# Tuning a Minibinder Against a Sel1 Repeat Protein

The target is a bacterial Sel1 repeat family protein.

Target sequence: MNLSESEIMDLNSGLKALEDKHFARAAQLLSPLAEKGEPEAQHRMAVMYQNGLGIHRNETAAALWMKMSADQGYELAWHGMGFMFMEGEGVEKNAQEAIKWFTKGIDAGLIGSMTTLAMMYKEGNGVEKNPEEAERLLKLAGF

Starting binder sequence: DLEDLDLEEFMTEIIRRLREAKSDDEYDEVLDSFDPDRFVDPEEQRQYRRMRRYARRLIDILRNR

Modelled complex:
Amino acid sequence: MNLSESEIMDLNSGLKALEDKHFARAAQLLSPLAEKGEPEAQHRMAVMYQNGLGIHRNETAAALWMKMSADQGYELAWHGMGFMFMEGEGVEKNAQEAIKWFTKGIDAGLIGSMTTLAMMYKEGNGVEKNPEEAERLLKLAGF
Amino acid sequence: DLEDLDLEEFMTEIIRRLREAKSDDEYDEVLDSFDPDRFVDPEEQRQYRRMRRYARRLIDILRNR
Repeated sequence: MNLSESEIMDLNSGLKALEDKHFARAAQLLSPLAEKGEPEAQHRMAVMYQNGLGIHRNETAAALWMKMSADQGYELAWHGMGFMFMEGEGVEKNAQEAIKWFTKGIDAGLIGSMTTLAMMYKEGNGVEKNPEEAERLLKLAGF
Repeated sequence: DLEDLDLEEFMTEIIRRLREAKSDDEYDEVLDSFDPDRFVDPEEQRQYRRMRRYARRLIDILRNR
């Protein structure tokens, strides 16, 4: 919200570098903004650490950046936290935490949170199988 | 065209196409259009493989409804 004009330009340039697959350049531009607390930059740095895009893969750093972004209400980071707890990436695997975070994404209308939680219930991934809830979530996602 | 999507748009596009699919052949067509090994720089192949695995799992639960 209170970024300078040059910081706004750096954010846009970093996001453009991601779009262009210039991952190391994107990390150079986005990292200082993430450190300053810009939530989209925090989410992007988390994804880059999670997958080793332009930087050495680091699941612990990914979870820390994702959590900071999620705590600021960046909605894609709610889905990201859910995914990390579902898989145990950078955090100890915990299906109840995953459900909590996916539910936030669902309440915000994130269809990826709906389908991912549906898969958890259908497959019994850290939860007792619940085909009725899986079907409800698939219908909510428009299936 | 999928080579130009950013990583987060990839999942959204997979879900959109699967919502429109009406047959097993169309589900397979969606997976074939998302083959990251042919179009993706090596740095991002991990994310694309994970997204394609996500799509396959979603197709599996849709087929078994």

All structures and outcomes here are computed predictions, not measurements, and real binding may differ.

## Helices 1 and 3 at the target's C-terminal end

Step 1, L58F in binder helix 3, is predicted to leave binding about the same. Leucine rests on target T115, and the larger ring also reaches target M119, L138 and F143. However, binder I61 and L62 both lose target L138, so the edit seems only to redistribute packing. The starting design remains the parent sequence, the best so far and the basis for the next edit.

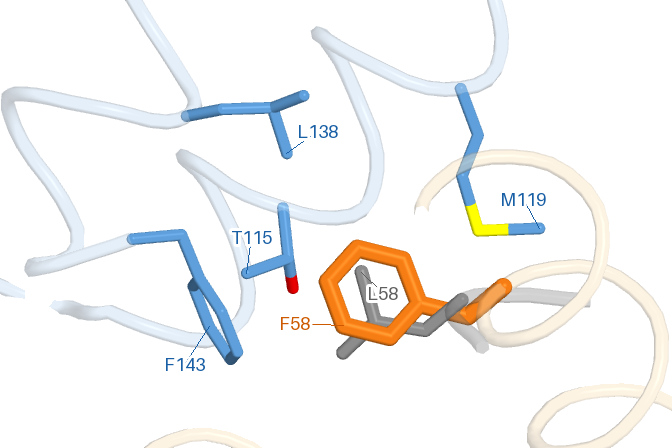
L58F with target T115, M119, L138 and F143, showing the old side chain in gray, the new one in orange and target residues in blue. These views use one predicted model apiece and draw its polar contacts as dashes; the text goes by what most predictions agree on, which may be fewer bonds.

Step 2 combines R19N in helix 1 with Y54K and I61Q in helix 3, and is predicted to weaken binding greatly. In the parent sequence, R19 hydrogen-bonds to the backbone of target A141, Y54 hydrogen-bonds to target T115 and touches T116 and M119, and I61 lies against target M119, K122 and L138. The variant cannot be placed reliably, so its contacts are unknown. Losing nonpolar packing is a plausible cause, but no single edit can be blamed, and all three are discarded.

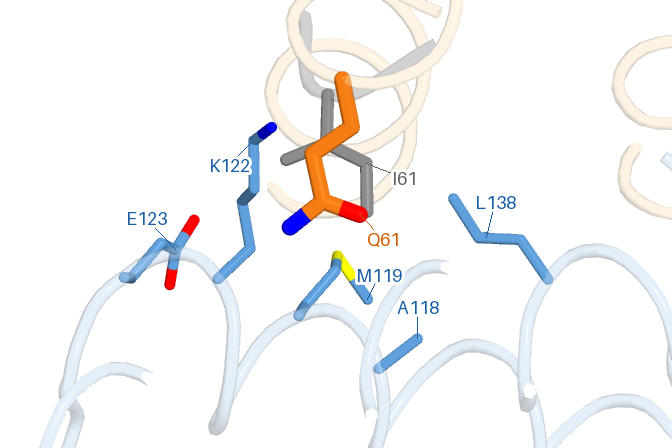
I61Q, with the variant laid onto the earlier design's pose, beside target A118, M119, K122, E123 and L138.

Step 3, R57K in helix 3, makes little difference to predicted binding. The binder's arginine forms a salt bridge with target E123, whereas lysine leans on target M119, as binder L58 now does too. This packing may offset the loss of the bridge and of nearby contacts with target K122 and L138. The arginine stays.

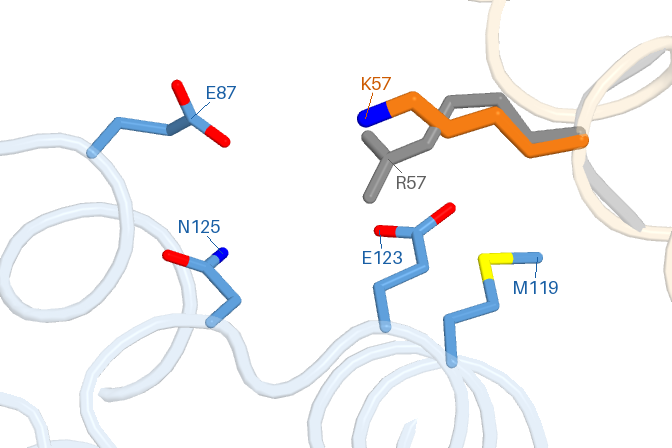
R57K with target E87, M119, E123 and N125.

Step 4, I15A in helix 1, is predicted to strengthen binding. Alanine keeps isoleucine's contact with target F143 but gives up target I111. Elsewhere, binder D6 gains a hydrogen bond to target H43, and binder E8 gains one to the backbone of target G112, although helix 3 sheds some contacts. A smaller side chain may let helix 1 settle where its polar groups pair better. I15A enters the parent sequence.

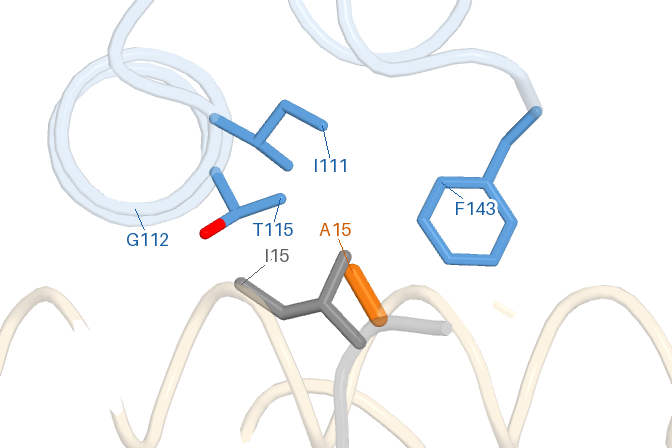
I15A with target I111, G112, T115 and F143.

## Around target N51

Step 5, R46Y in helix 3, is predicted to weaken binding. Binder R46 lies close to another positive charge, target R57. Tyrosine removes that pairing and touches both target N51 and R57, yet binder T12 loses its hydrogen bond to target G112, and binder E44 its salt bridge with target K21. These losses may outweigh the local relief, and R46 is retained.

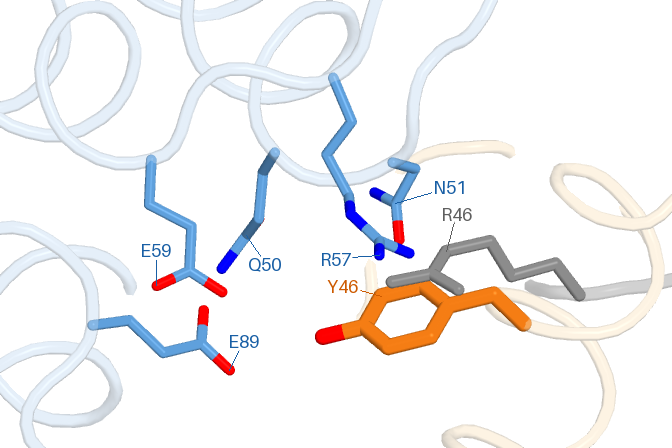
R46Y with target Q50, N51, R57, E59 and E89.

With step 6, L5H in the binder's N-terminal loop, predicted binding strengthens. Leucine only grazes target F23 and V47, while histidine sits against target F23 and L53. Its flat ring may fit this nonpolar patch better. Changes farther away could also matter: binder M11 gains target F83 and binder Y54 hydrogen-bonds to target T115, though other contacts lapse. L5H is carried forward.

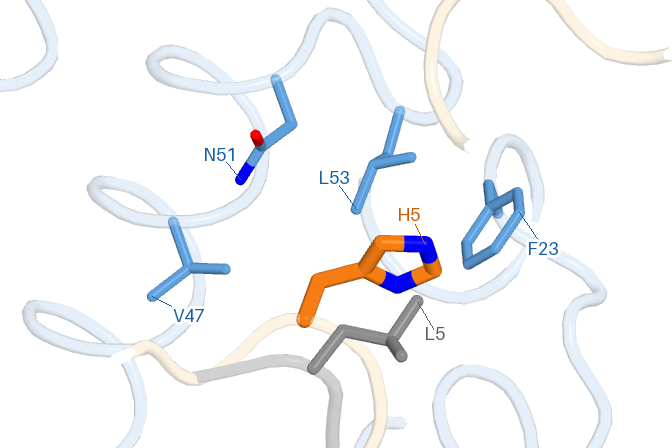
L5H with target F23, V47, N51 and L53.

## Helix 1 and the loop before it

Step 7, E9D in helix 1, is predicted to weaken binding. Glutamate lies against target L76, which aspartate, one methylene shorter, scarcely reaches. Binder H5 also loses target L53, despite gains elsewhere. Because the charge is unchanged, side-chain length is the likelier explanation. The parent sequence keeps E9.

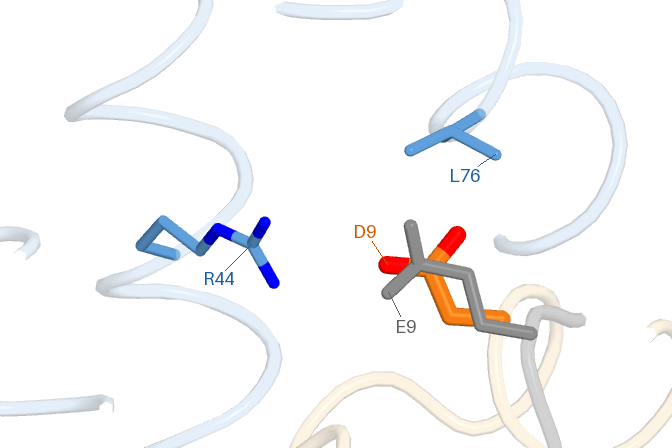
E9D with target R44 and L76.

Step 8, T12A in helix 1, leaves predicted binding essentially unchanged. Threonine touches target I111 and hydrogen-bonds to the backbone of target G112, while alanine has no hydroxyl and only brushes both. That bond apparently adds little net benefit, perhaps because a hydroxyl can also bond to water. The edit is not kept.

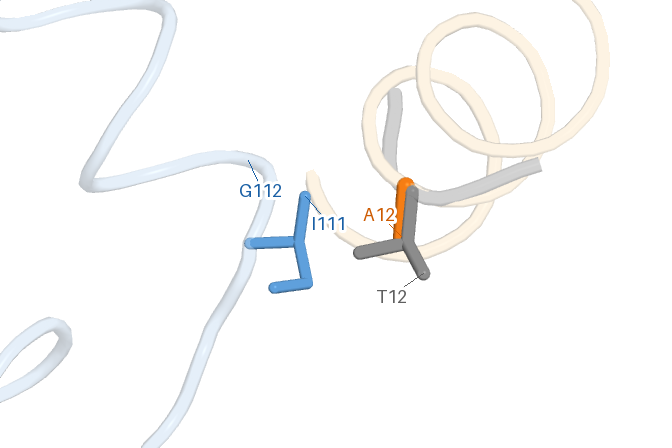
T12A with target I111 and G112.

Step 9, D4L in the N-terminal loop, is predicted to have little effect on binding. Aspartate makes only glancing contact with target L18 and V47, and leucine finds no lasting partner. A nonpolar side chain presumably offers little unless it has a surface to cover. D4 remains in the parent sequence.

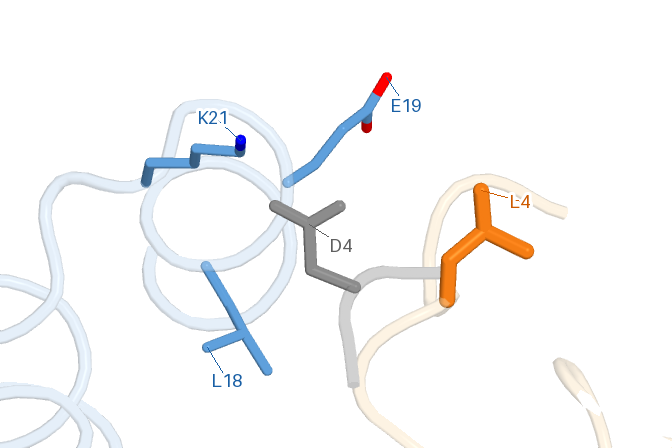
D4L with target L18, E19 and K21.

In step 10, M11Y in helix 1 is predicted to weaken binding. Methionine fits against target H79, F83 and G112, and tyrosine keeps only the first two. Binder L7 also loses target F83, binder H5 loses target L53, and binder D6 no longer hydrogen-bonds to target H43, though it gains a salt bridge with target R44. The rigid ring may displace neighbors that flexible methionine accommodates. The edit is dropped.

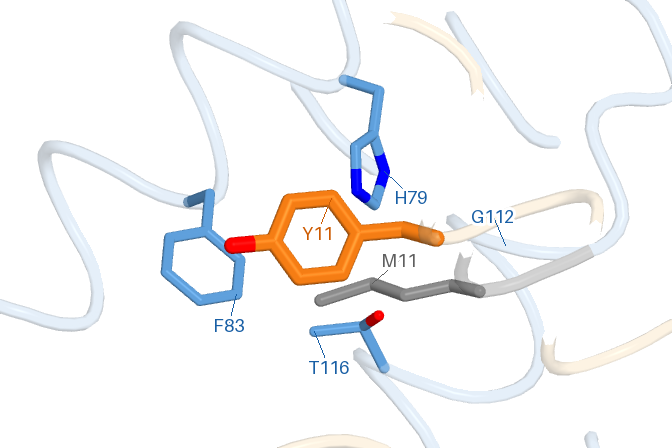
M11Y with target H79, F83, G112 and T116.

## The middle of the target's face

Step 11, E43D in helix 3, is predicted neither to strengthen nor to weaken binding appreciably. Both acids touch target G52, so the shorter one preserves the contact as well as the charge, which probably explains the tolerance. The parent sequence keeps E43.

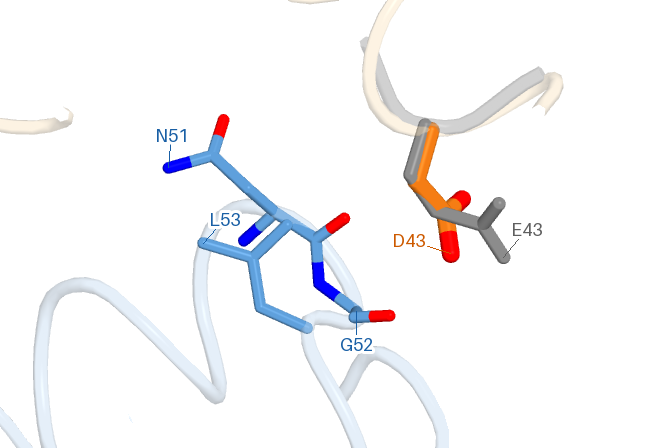
E43D with target N51, G52 and L53.

Step 12 combines D4G in the N-terminal loop, L7H in helix 1 and Y54F in helix 3, and is predicted to strengthen binding. G4, like the aspartate it replaces, only skims the target. H7 keeps leucine's contact with target F83, adds target H79 and T116, and hydrogen-bonds to H79. F54 lacks the hydroxyl that bonded to target T115, but keeps target M119 and gains F83 and M86, a nonpolar cluster suited to a phenyl ring.

Nearby, the backbone of binder E8 hydrogen-bonds to target H79, and binder E9 forms a salt bridge with target R44. Binder H5 loses target L53, so that contact appears dispensable. Added polar pairing and aromatic packing could both contribute, but the credit cannot be divided among the edits. All three enter the parent sequence.

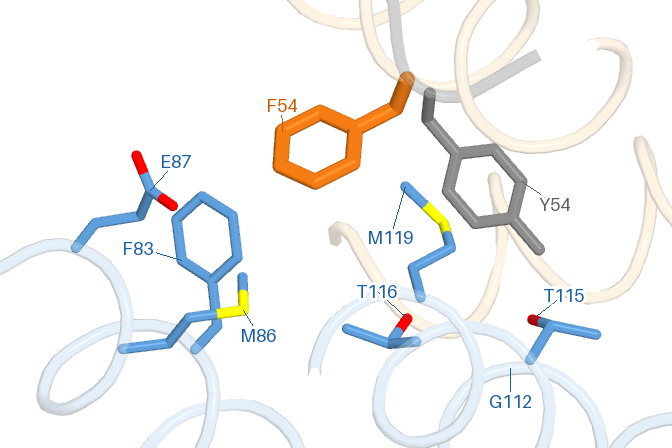
Y54F with target F83, M86, E87, G112, T115, T116 and M119.

## The binder's loops and helix 1

Step 13, R65M at the binder's C-terminus, leaves predicted binding much as it was. Arginine forms a salt bridge with target E135, hydrogen-bonds to the backbone of target F143 and touches L138 and F143. Methionine retains only target L138, and neighboring binder residues lose contacts too. The contacts do not explain why this costs so little, although a chain end may be too mobile to contribute much. R65 stays.

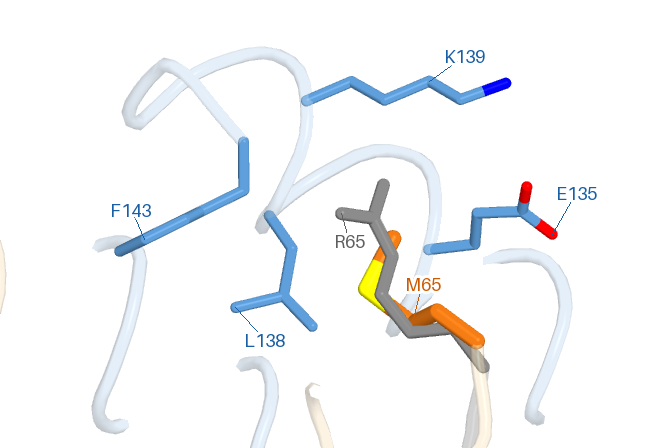
R65M with target E135, L138, K139 and F143.

Step 14, E3W in the N-terminal loop, brings no clear change in predicted binding. Glutamate touches target K21 and F23 and pairs with the lysine's charge, whereas tryptophan makes no consistent contact. This peripheral salt bridge therefore seems to carry little weight. The edit is set aside.

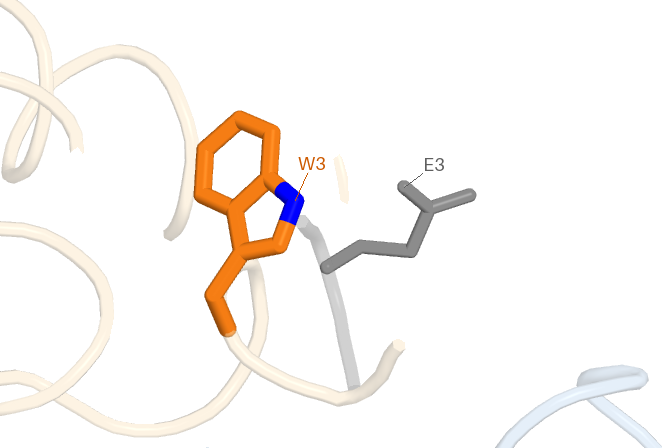
E3W, with the old binder laid onto the new pose and no target residue close enough to be drawn.

For step 15, F39Y in the loop before helix 3, predicted binding holds steady. Neither ring stays in touch with the target, so the added hydroxyl has no evident partner there. F39 is retained.

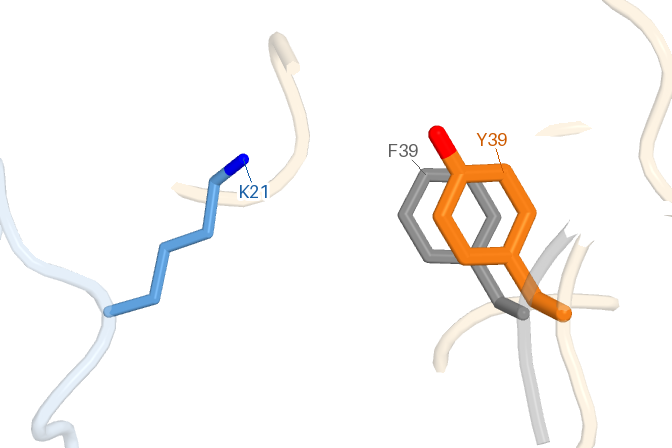
F39Y with target K21.

Step 16 tries T12A on the current parent sequence, and binding is again predicted to stay about the same. As before, the hydrogen bond to target G112 disappears and the contact with target I111 fades. The agreement between two backgrounds suggests that neither is essential. T12 stays.

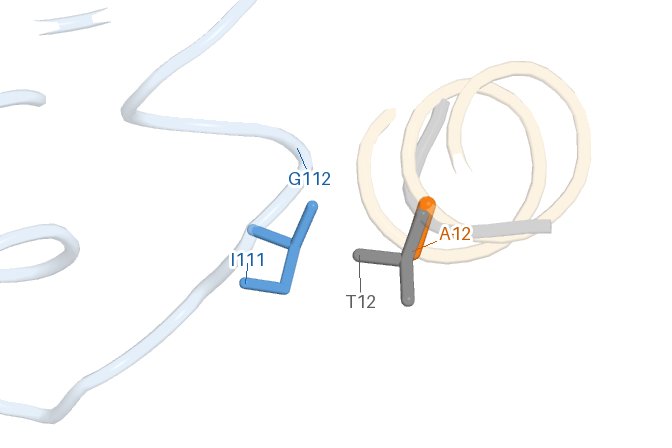
T12A in the later parent sequence, with target I111 and G112.

## The whole interface

The best design is the one from step 12, carrying D4G, L5H, L7H, I15A and Y54F. It is predicted to bind far more strongly than the starting design, and its interface is modelled with confidence.

Final binder sequence: DLEGHDHEEFMTEIARRLREAKSDDEYDEVLDSFDPDRFVDPEEQRQYRRMRRFARRLIDILRNR

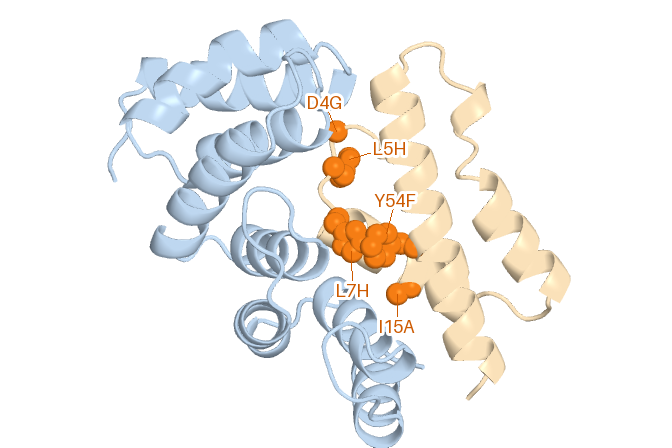
The whole final complex, with the target in pale blue, the binder in pale orange and side chains that differ from the start as orange spheres.

The predictions favor a binder that lays two helices across this target. On helix 1, they favor hydrogen-bonding side chains near the N-terminal end: D6, just before the helix, meets target H43, H7 meets target H79, and E8 meets the backbone of target I111 and G112. Binder position 9 does better with glutamate than aspartate, position 11 with flexible methionine than tyrosine, and position 15 with small alanine than isoleucine. In the preceding loop, histidine is preferred to leucine at position 5.

On helix 3, the favored design places nonpolar F54, L58, I61 and L62 along the target surface running from F83 and M86 through T115 and M119 to L138 and F143. Binder R50 and R57 flank this strip with salt bridges to target E89 and E123. The support for G4, H7 and F54 applies to them as a set.

The predictions argue against combining polar replacements at binder positions 54 and 61 with the loss of R19, and against tyrosine at position 46, even though it removes a like-charge pair. They show no benefit from the edits tried at binder positions 3, 12, 39, 43, 57, 58 and 65. Above all, they favor side chains that preserve the fit of their neighbors, since extra bulk alone brings no gain here.